# Design review: a minibinder against At1g10455

The starting design is a 63-residue minibinder that sets two helices and nearby loops against the B3 domain-containing protein At1g10455, from Camelineae. All structures and binding outcomes here are computed, and none has been tested by experiment.

Target sequence: MAQNKNLNLELSLSQYVEDDPWVLKKKLSDSDLYYSAQLYLPKQEMEHFVLPEMDHDLVRKLGAGVEVKVRDVDSVDDFYTVRLKVRNGQYYLGKGWGLIKNAKVLNTGDHIGLFWDKLTREVKFKHFKSQSITMHREAGTTSTQKNVLQKK

Starting design: MEGLSRRERVAVFRRIYRRLLAEARAAGVNVNSYEPGPDASLEEREETYLKSIRYLLRRLRQQ

This is the structural model for those sequences.
């Protein structure tokens, strides 16, 4: 039973509620990249937005660790087998995370996103890249956009 | 929504969230309740409800 007043309010909120699947967001620290080679994941988001979608058998085995596939959405052929574990109420990616950070050339202060895709049973990964450096290479970038620029 | 204070937005978001949570559970979606704690600031409350609303809308679309 729908109420027109509430539905209209929800439609006016559309500008505030953008579609954003990246329920696990993190600004990478030195610890994530260098000291432990482990990526610690936000506890609340893991427990509320990730674990309920995972198989119960996988969740029960998190104490010992489970292997999950991590796939880069910006390069869909790139995937990594990574160990997801919980210890003392803290969730993290252990074995295999080092391969991702090296392959994607991740640095302290970089922003990444993760989510669990129930349909593919994979963790999806994205590196949110900065735009500021690309302005120094405008000539090179312009020359690579030939199909868009050639019609004048 | 323009002209609403943060407190007013939080109240609206809480109402929307609780309806979406009930709808998701009626549809058989396995979700945990996620609401800000009693000591959360208005900013924290707004952020938590928005994250939860985004998540529930995505889960309902996947049905």
């Amino acid at each position: 039973m729908a109420q027109n007043k509430n539905l209209n309010l929800e439609l006016s909120l559309s500008q505030y509620v953008e579609d954003d699947p990246w329920v696990l967001k993190k600004k990478l620290s030195d610890s994530d990249l260098y000291y432990s080679a482990q990526l610690y994941l936000p506890k609340q988001e893991m427990e509320h937005f990730v674990l309920p979608e995972m198989d119960h058998d996988l969740v029960r085995k998190l104490g010992a660790g489970v292997e999950v596939k991590v796939r880069d959405v910006d390069s869909v052929d790139d995937f990594y087998t990574v160990r997801l574990k919980v210890r003392n109420g803290q969730y993290y990616l252990g074995k295999g995370w080092g391969l991702i950070k090296n392959a994607k050339v991740l640095n302290t202060g970089d922003h990444i996103g993760l989510f669990w895709d129930k349909l593919t049973r994979e963790v999806k990964f994205k590196h949110f890249k900065s735009q500021s450096i690309t302005m120094h290479r405008e000539a090179g970038t312009t020359s690579t956009q030939k199909n868009v620029l050639q019609k004048k | 929504m323009e002209g609403l204070s943060r407190r007013e937005r939080v109240a609206v978001f809480r109402r929307i969230y609780r309806r979406l949570l009930a709808e998701a559970r009626a549809a058989g979606v396995n979700v945990n309740s996620y609401e800000p704690g009693p000591d959360a600031s208005l900013e924290e409350r707004e952020e938590t409800y928005l994250k939860s609303i985004r998540y529930l809308l995505r889960r309902l679309r996947q049905q």

The binder's N-terminus and first helix lie against target E10, L13 and Y16. The loop between its helices, including N30, N32 and Y34, meets the target's helical stretch from Q44 to P52. Its second helix spans two patches: I53, R54 and R58 rest on target V17 or P21, while K51, Y55 and R59 face target E45, F49 and E53. Each trial is compared with the reference, the best design up to that point.

1. Y55R is predicted to bind far worse than the starting design. The second-helix tyrosine lies against target F49 and E53 and hydrogen-bonds to E53, whereas the arginine variant has no reliable pose. A charge complementary to the glutamate apparently cannot replace the aromatic ring.

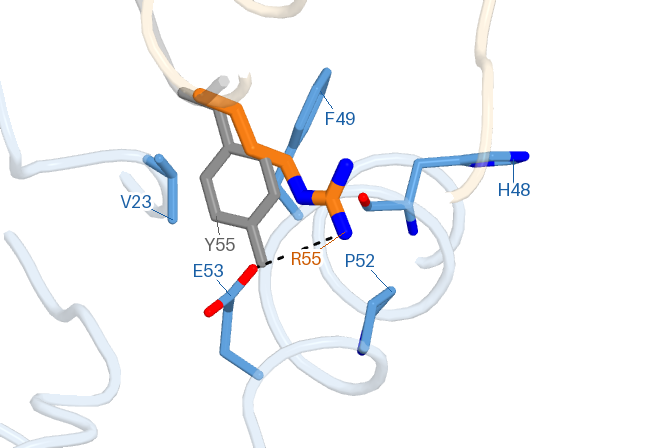
Y55R near target F49 and E53, with the old side chain in gray, the new one in orange and target residues in blue. Each close-up shows one of several predicted models, with close polar atoms joined by dashes; the text counts only contacts that most of the models share.

2. With R54M, predicted affinity is lower. This second-helix arginine rests on target V17. Methionine could in principle do the same, but the variant cannot be placed with confidence. The positive charge may matter near the target's acidic E18 to D20 loop.

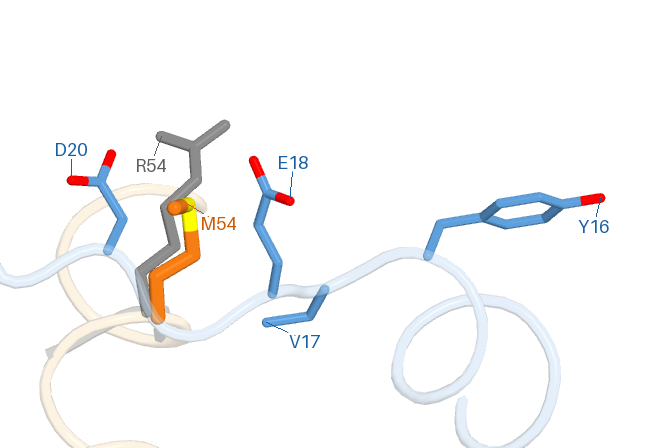
R54M with target V17, E18 and D20.

3. R58K underperforms in silico. Arginine packs from the second helix onto target P21, while lysine only grazes P21, F115 and W116. Binder F13 gains contact with target Y16, but binder N30 loses its hydrogen bond to the target's P52 backbone. Since charge is conserved, arginine's reach or flat guanidinium group probably counts.

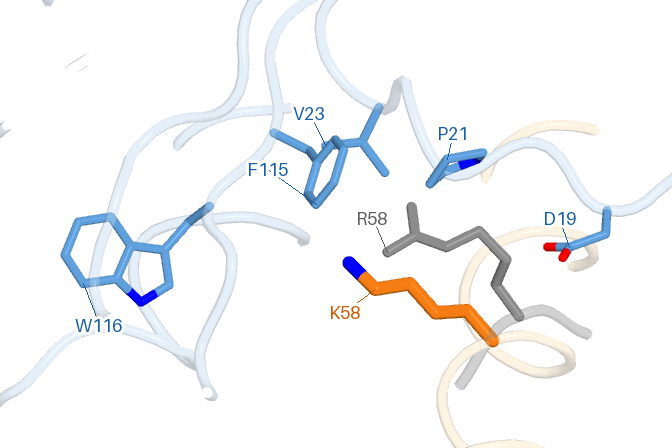
R58K among target D19, P21, F115 and W116.

4. R59P is predicted to bind worse. In the reference, this second-helix arginine forms a salt bridge with target E53, though it also lies near the like-charged target K118. The variant's pose is uncertain. Proline removes the charge and may also distort the helix.

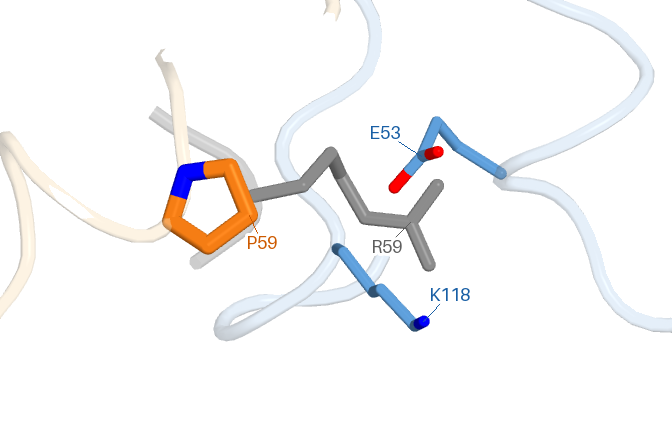
R59P beside target E53 and K118.

5. R59Y lowers predicted affinity as well, again without a dependable pose. Tyrosine fits a helix more readily than proline does, so the missing charge opposite target E53 is the simpler explanation for both results.

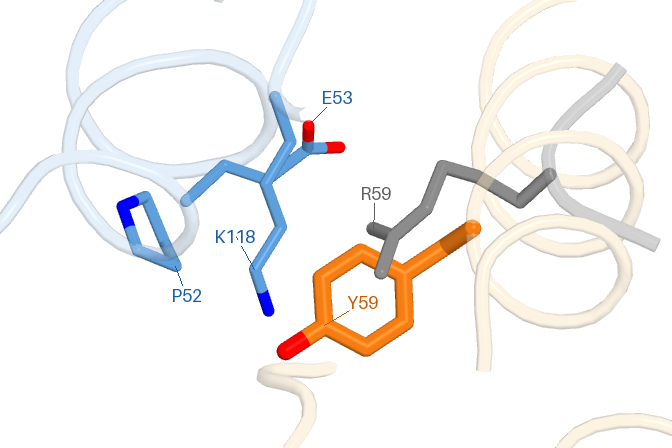
R59Y with target P52, E53 and K118.

6. I53N underperforms the reference in silico. The second-helix isoleucine makes a hydrophobic contact with target V17, for which a polar amide is probably a poor substitute. The new pose is too uncertain to confirm this.

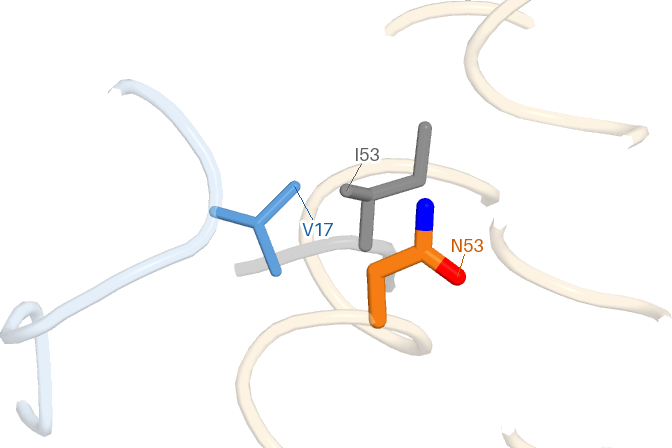
I53N next to target V17.

7. E2F leaves predicted affinity about the same. The glutamate in the N-terminal loop only brushes target Y16, whereas phenylalanine lies against S12, L13 and Y16. Binder V12 picks up target L13 as binder I16 loses it, and binder R15 pairs with target E10. These contacts bring no clear net benefit, and the starting design remains the reference.

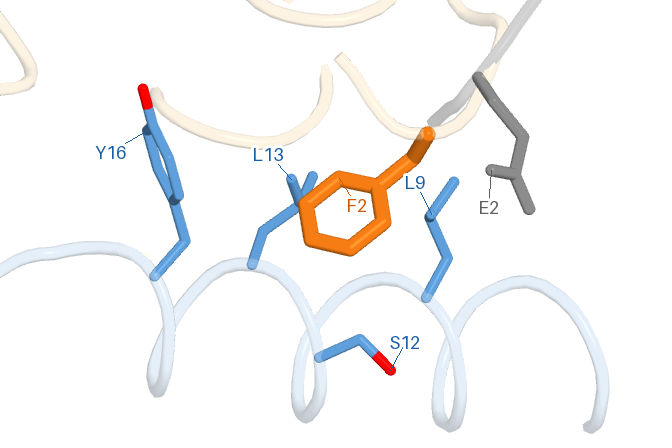
E2F alongside target S12, L13 and Y16.

8. S52V is predicted to bind better. Serine, on the second helix, hardly reaches target F49, while valine packs against it. Covering that aromatic side chain with a larger, nonpolar group plausibly explains the gain. The change joins the reference.

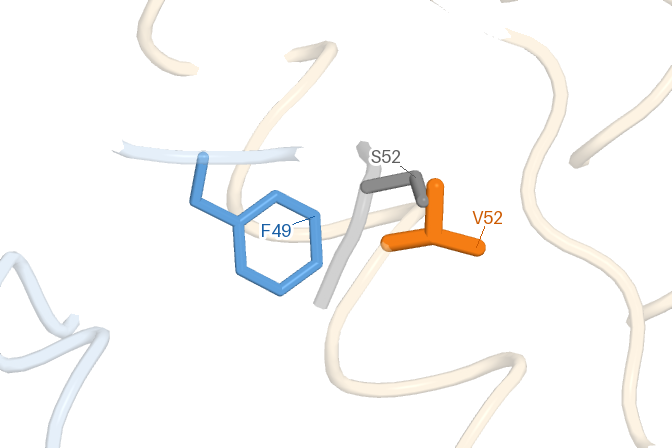
S52V beside target F49.

9. A11E makes no appreciable difference to predicted binding and is not kept. Neither residue holds a steady contact with the target from this first-helix position, which probably explains why the added charge is tolerated.

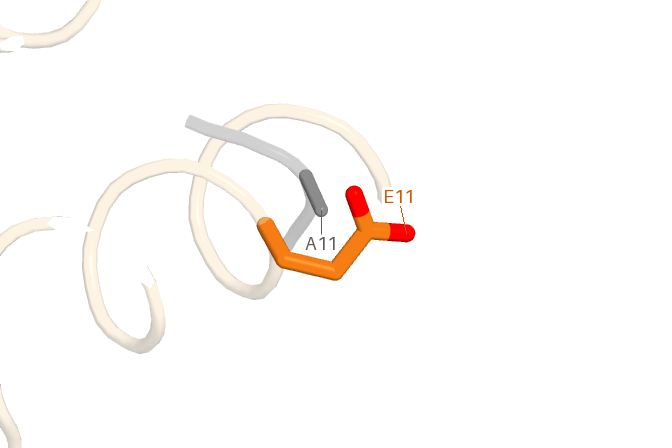
A11E, with no target residue close enough to draw.

10. N32T outperforms the reference in silico. The loop asparagine, initially hydrogen-bonded to the target's E47 backbone, only skims E47, H48 and P52 in the current reference. Threonine hydrogen-bonds to target H48, suggesting that its hydroxyl is better placed. N32T is carried forward with S52V.

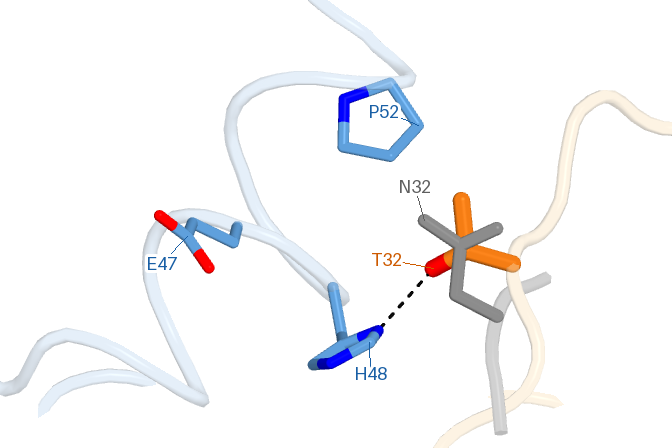
N32T with target E47, H48 and P52.

11. For R59H, predicted affinity is much lower. Arginine here leans on target E53 near K118, and histidine keeps the E53 contact and adds a hydrogen bond to it. The contacts alone do not explain the drop. Histidine is mostly neutral, however, so loss of positive charge fits this result as it does those for proline and tyrosine.

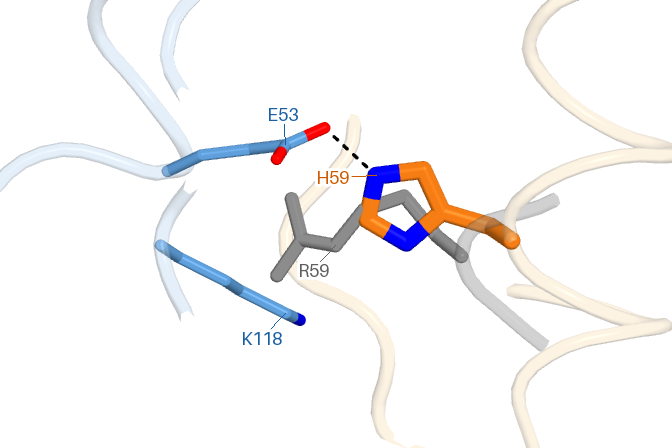
R59H near target E53 and K118.

12. V12N performs about as well as the reference in silico. Neither side chain steadily engages the target from this first-helix site. Elsewhere, the binder's M1 backbone gains a hydrogen bond to target Y16, and binder R61 a salt bridge to target E10, without evident benefit. Valine stays.

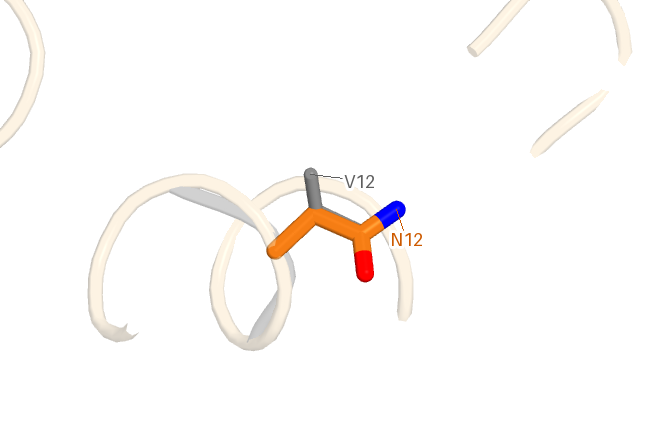
V12N, with the old binder laid onto the new pose and no target residue near enough to draw.

13. Y34F is predicted to bind far worse. Both rings reach from the connecting loop to target Q44, H48 and F49, and binder R58 even gains a salt bridge to target E53. The result points to the tyrosine hydroxyl, although these contacts do not show why it matters.

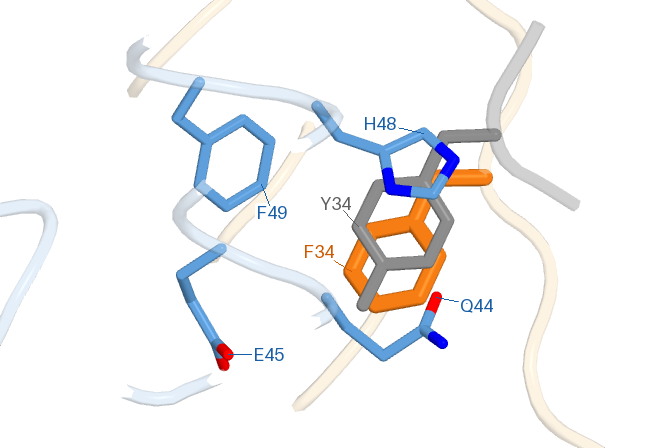
Y34F among target Q44, E45, H48 and F49.

14. Y34H also underperforms in silico by a wide margin. Histidine stays against target H48 and F49 and hydrogen-bonds to H48, but loses Q44. Together with the phenylalanine result, this suggests that the site favors both tyrosine's length and its polar tip.

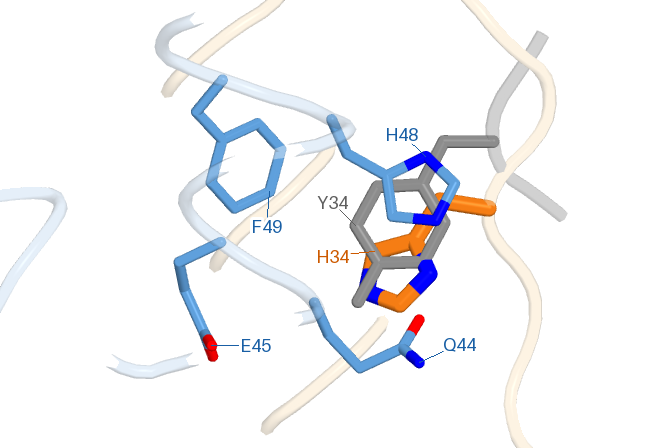
Y34H among target Q44, E45, H48 and F49.

15. With I16V, predicted affinity is higher. Both residues sit against target L13 from the first helix, so the contacts leave the gain unexplained, though the smaller side chain may fit more comfortably. The reference becomes I16V+N32T+S52V.

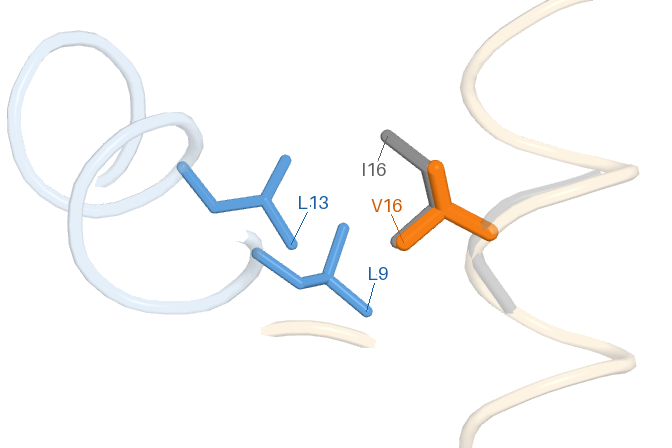
I16V near target L9 and L13, with the old binder laid onto the new pose.

16. M1L is predicted to bind about equally well. The N-terminal methionine touches target Y16. Leucine adds target L13, and the binder's S33 backbone gains a hydrogen bond to target H48. Either hydrophobic residue seems adequate, and the change is not adopted.

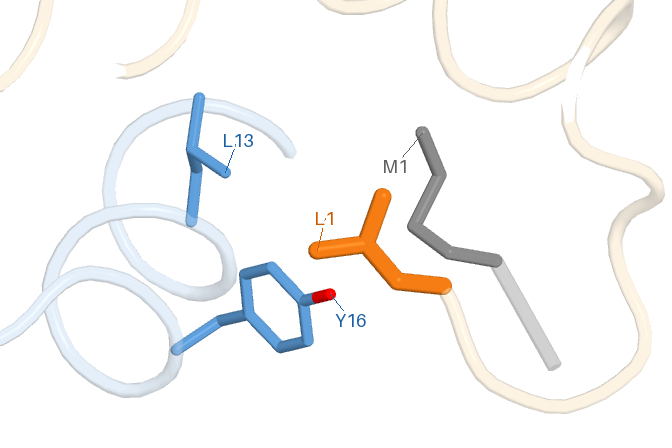
M1L beside target L13 and Y16.

17. L50S lowers predicted affinity. Leucine and serine both make only glancing contact with target V17, so the interface offers little explanation. Serine may weaken the second helix or its packing within the binder, and leucine is retained.

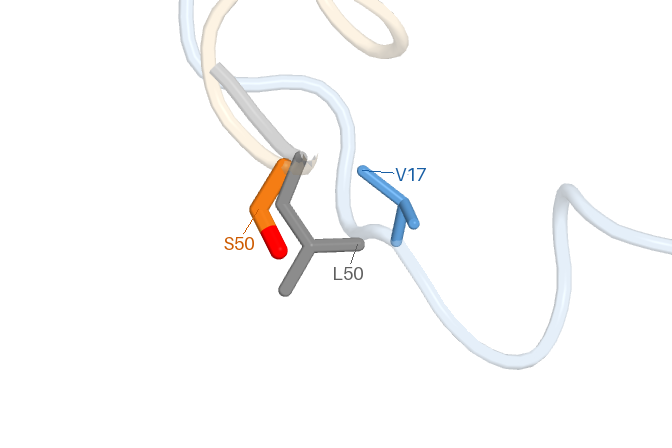
L50S near target V17.

The best design overall is I16V+N32T+S52V, which is predicted to bind far better than the start and has a confidently modelled interface.

Final design: MEGLSRRERVAVFRRVYRRLLAEARAAGVNVTSYEPGPDASLEEREETYLKVIRYLLRRLRQQ

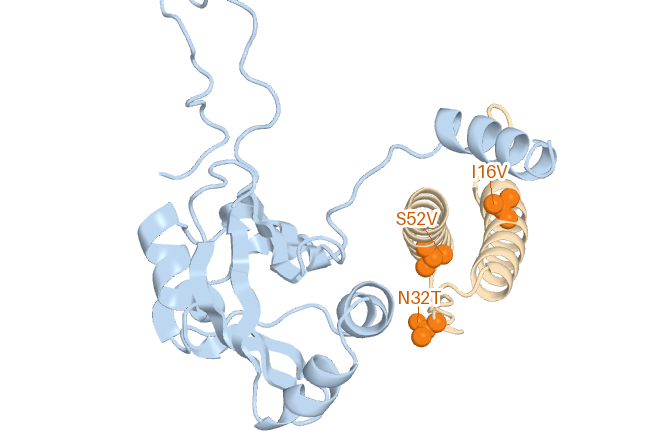
The final complex, with the target in pale blue, the binder in pale orange and the side chains changed by I16V+N32T+S52V as orange spheres.

The predictions favor a binder that surrounds target F49 with nonpolar surface while hydrogen-bonding to its neighbors. Binder Y34 and Y55 do both, bonding in the final model to target E45 and E53 respectively, which offers a possible reason for the hydroxyl's value at position 34. Valine at binder position 52 adds packing on F49, and threonine at 32 supplies a hydrogen bond to target H48. Aliphatic side chains suit the other hydrophobic contacts, with binder V16 on target L13 and binder I53 on target V17.

The target's acidic surface appears to favor positive charge along the second helix. In the final model, binder K51 pairs with target E45, R58 and R61 with target D19, and R59 with target E53, while R54 hydrogen-bonds to the target's E18 backbone.

Binder positions 1, 2, 11 and 12 tolerate the changes tried, but gain nothing clear from them. The predictions argue against replacing either interface tyrosine, putting small polar residues at binder positions 50 or 53, or giving up arginine at 54, 58 or 59, even for lysine in the case of 58.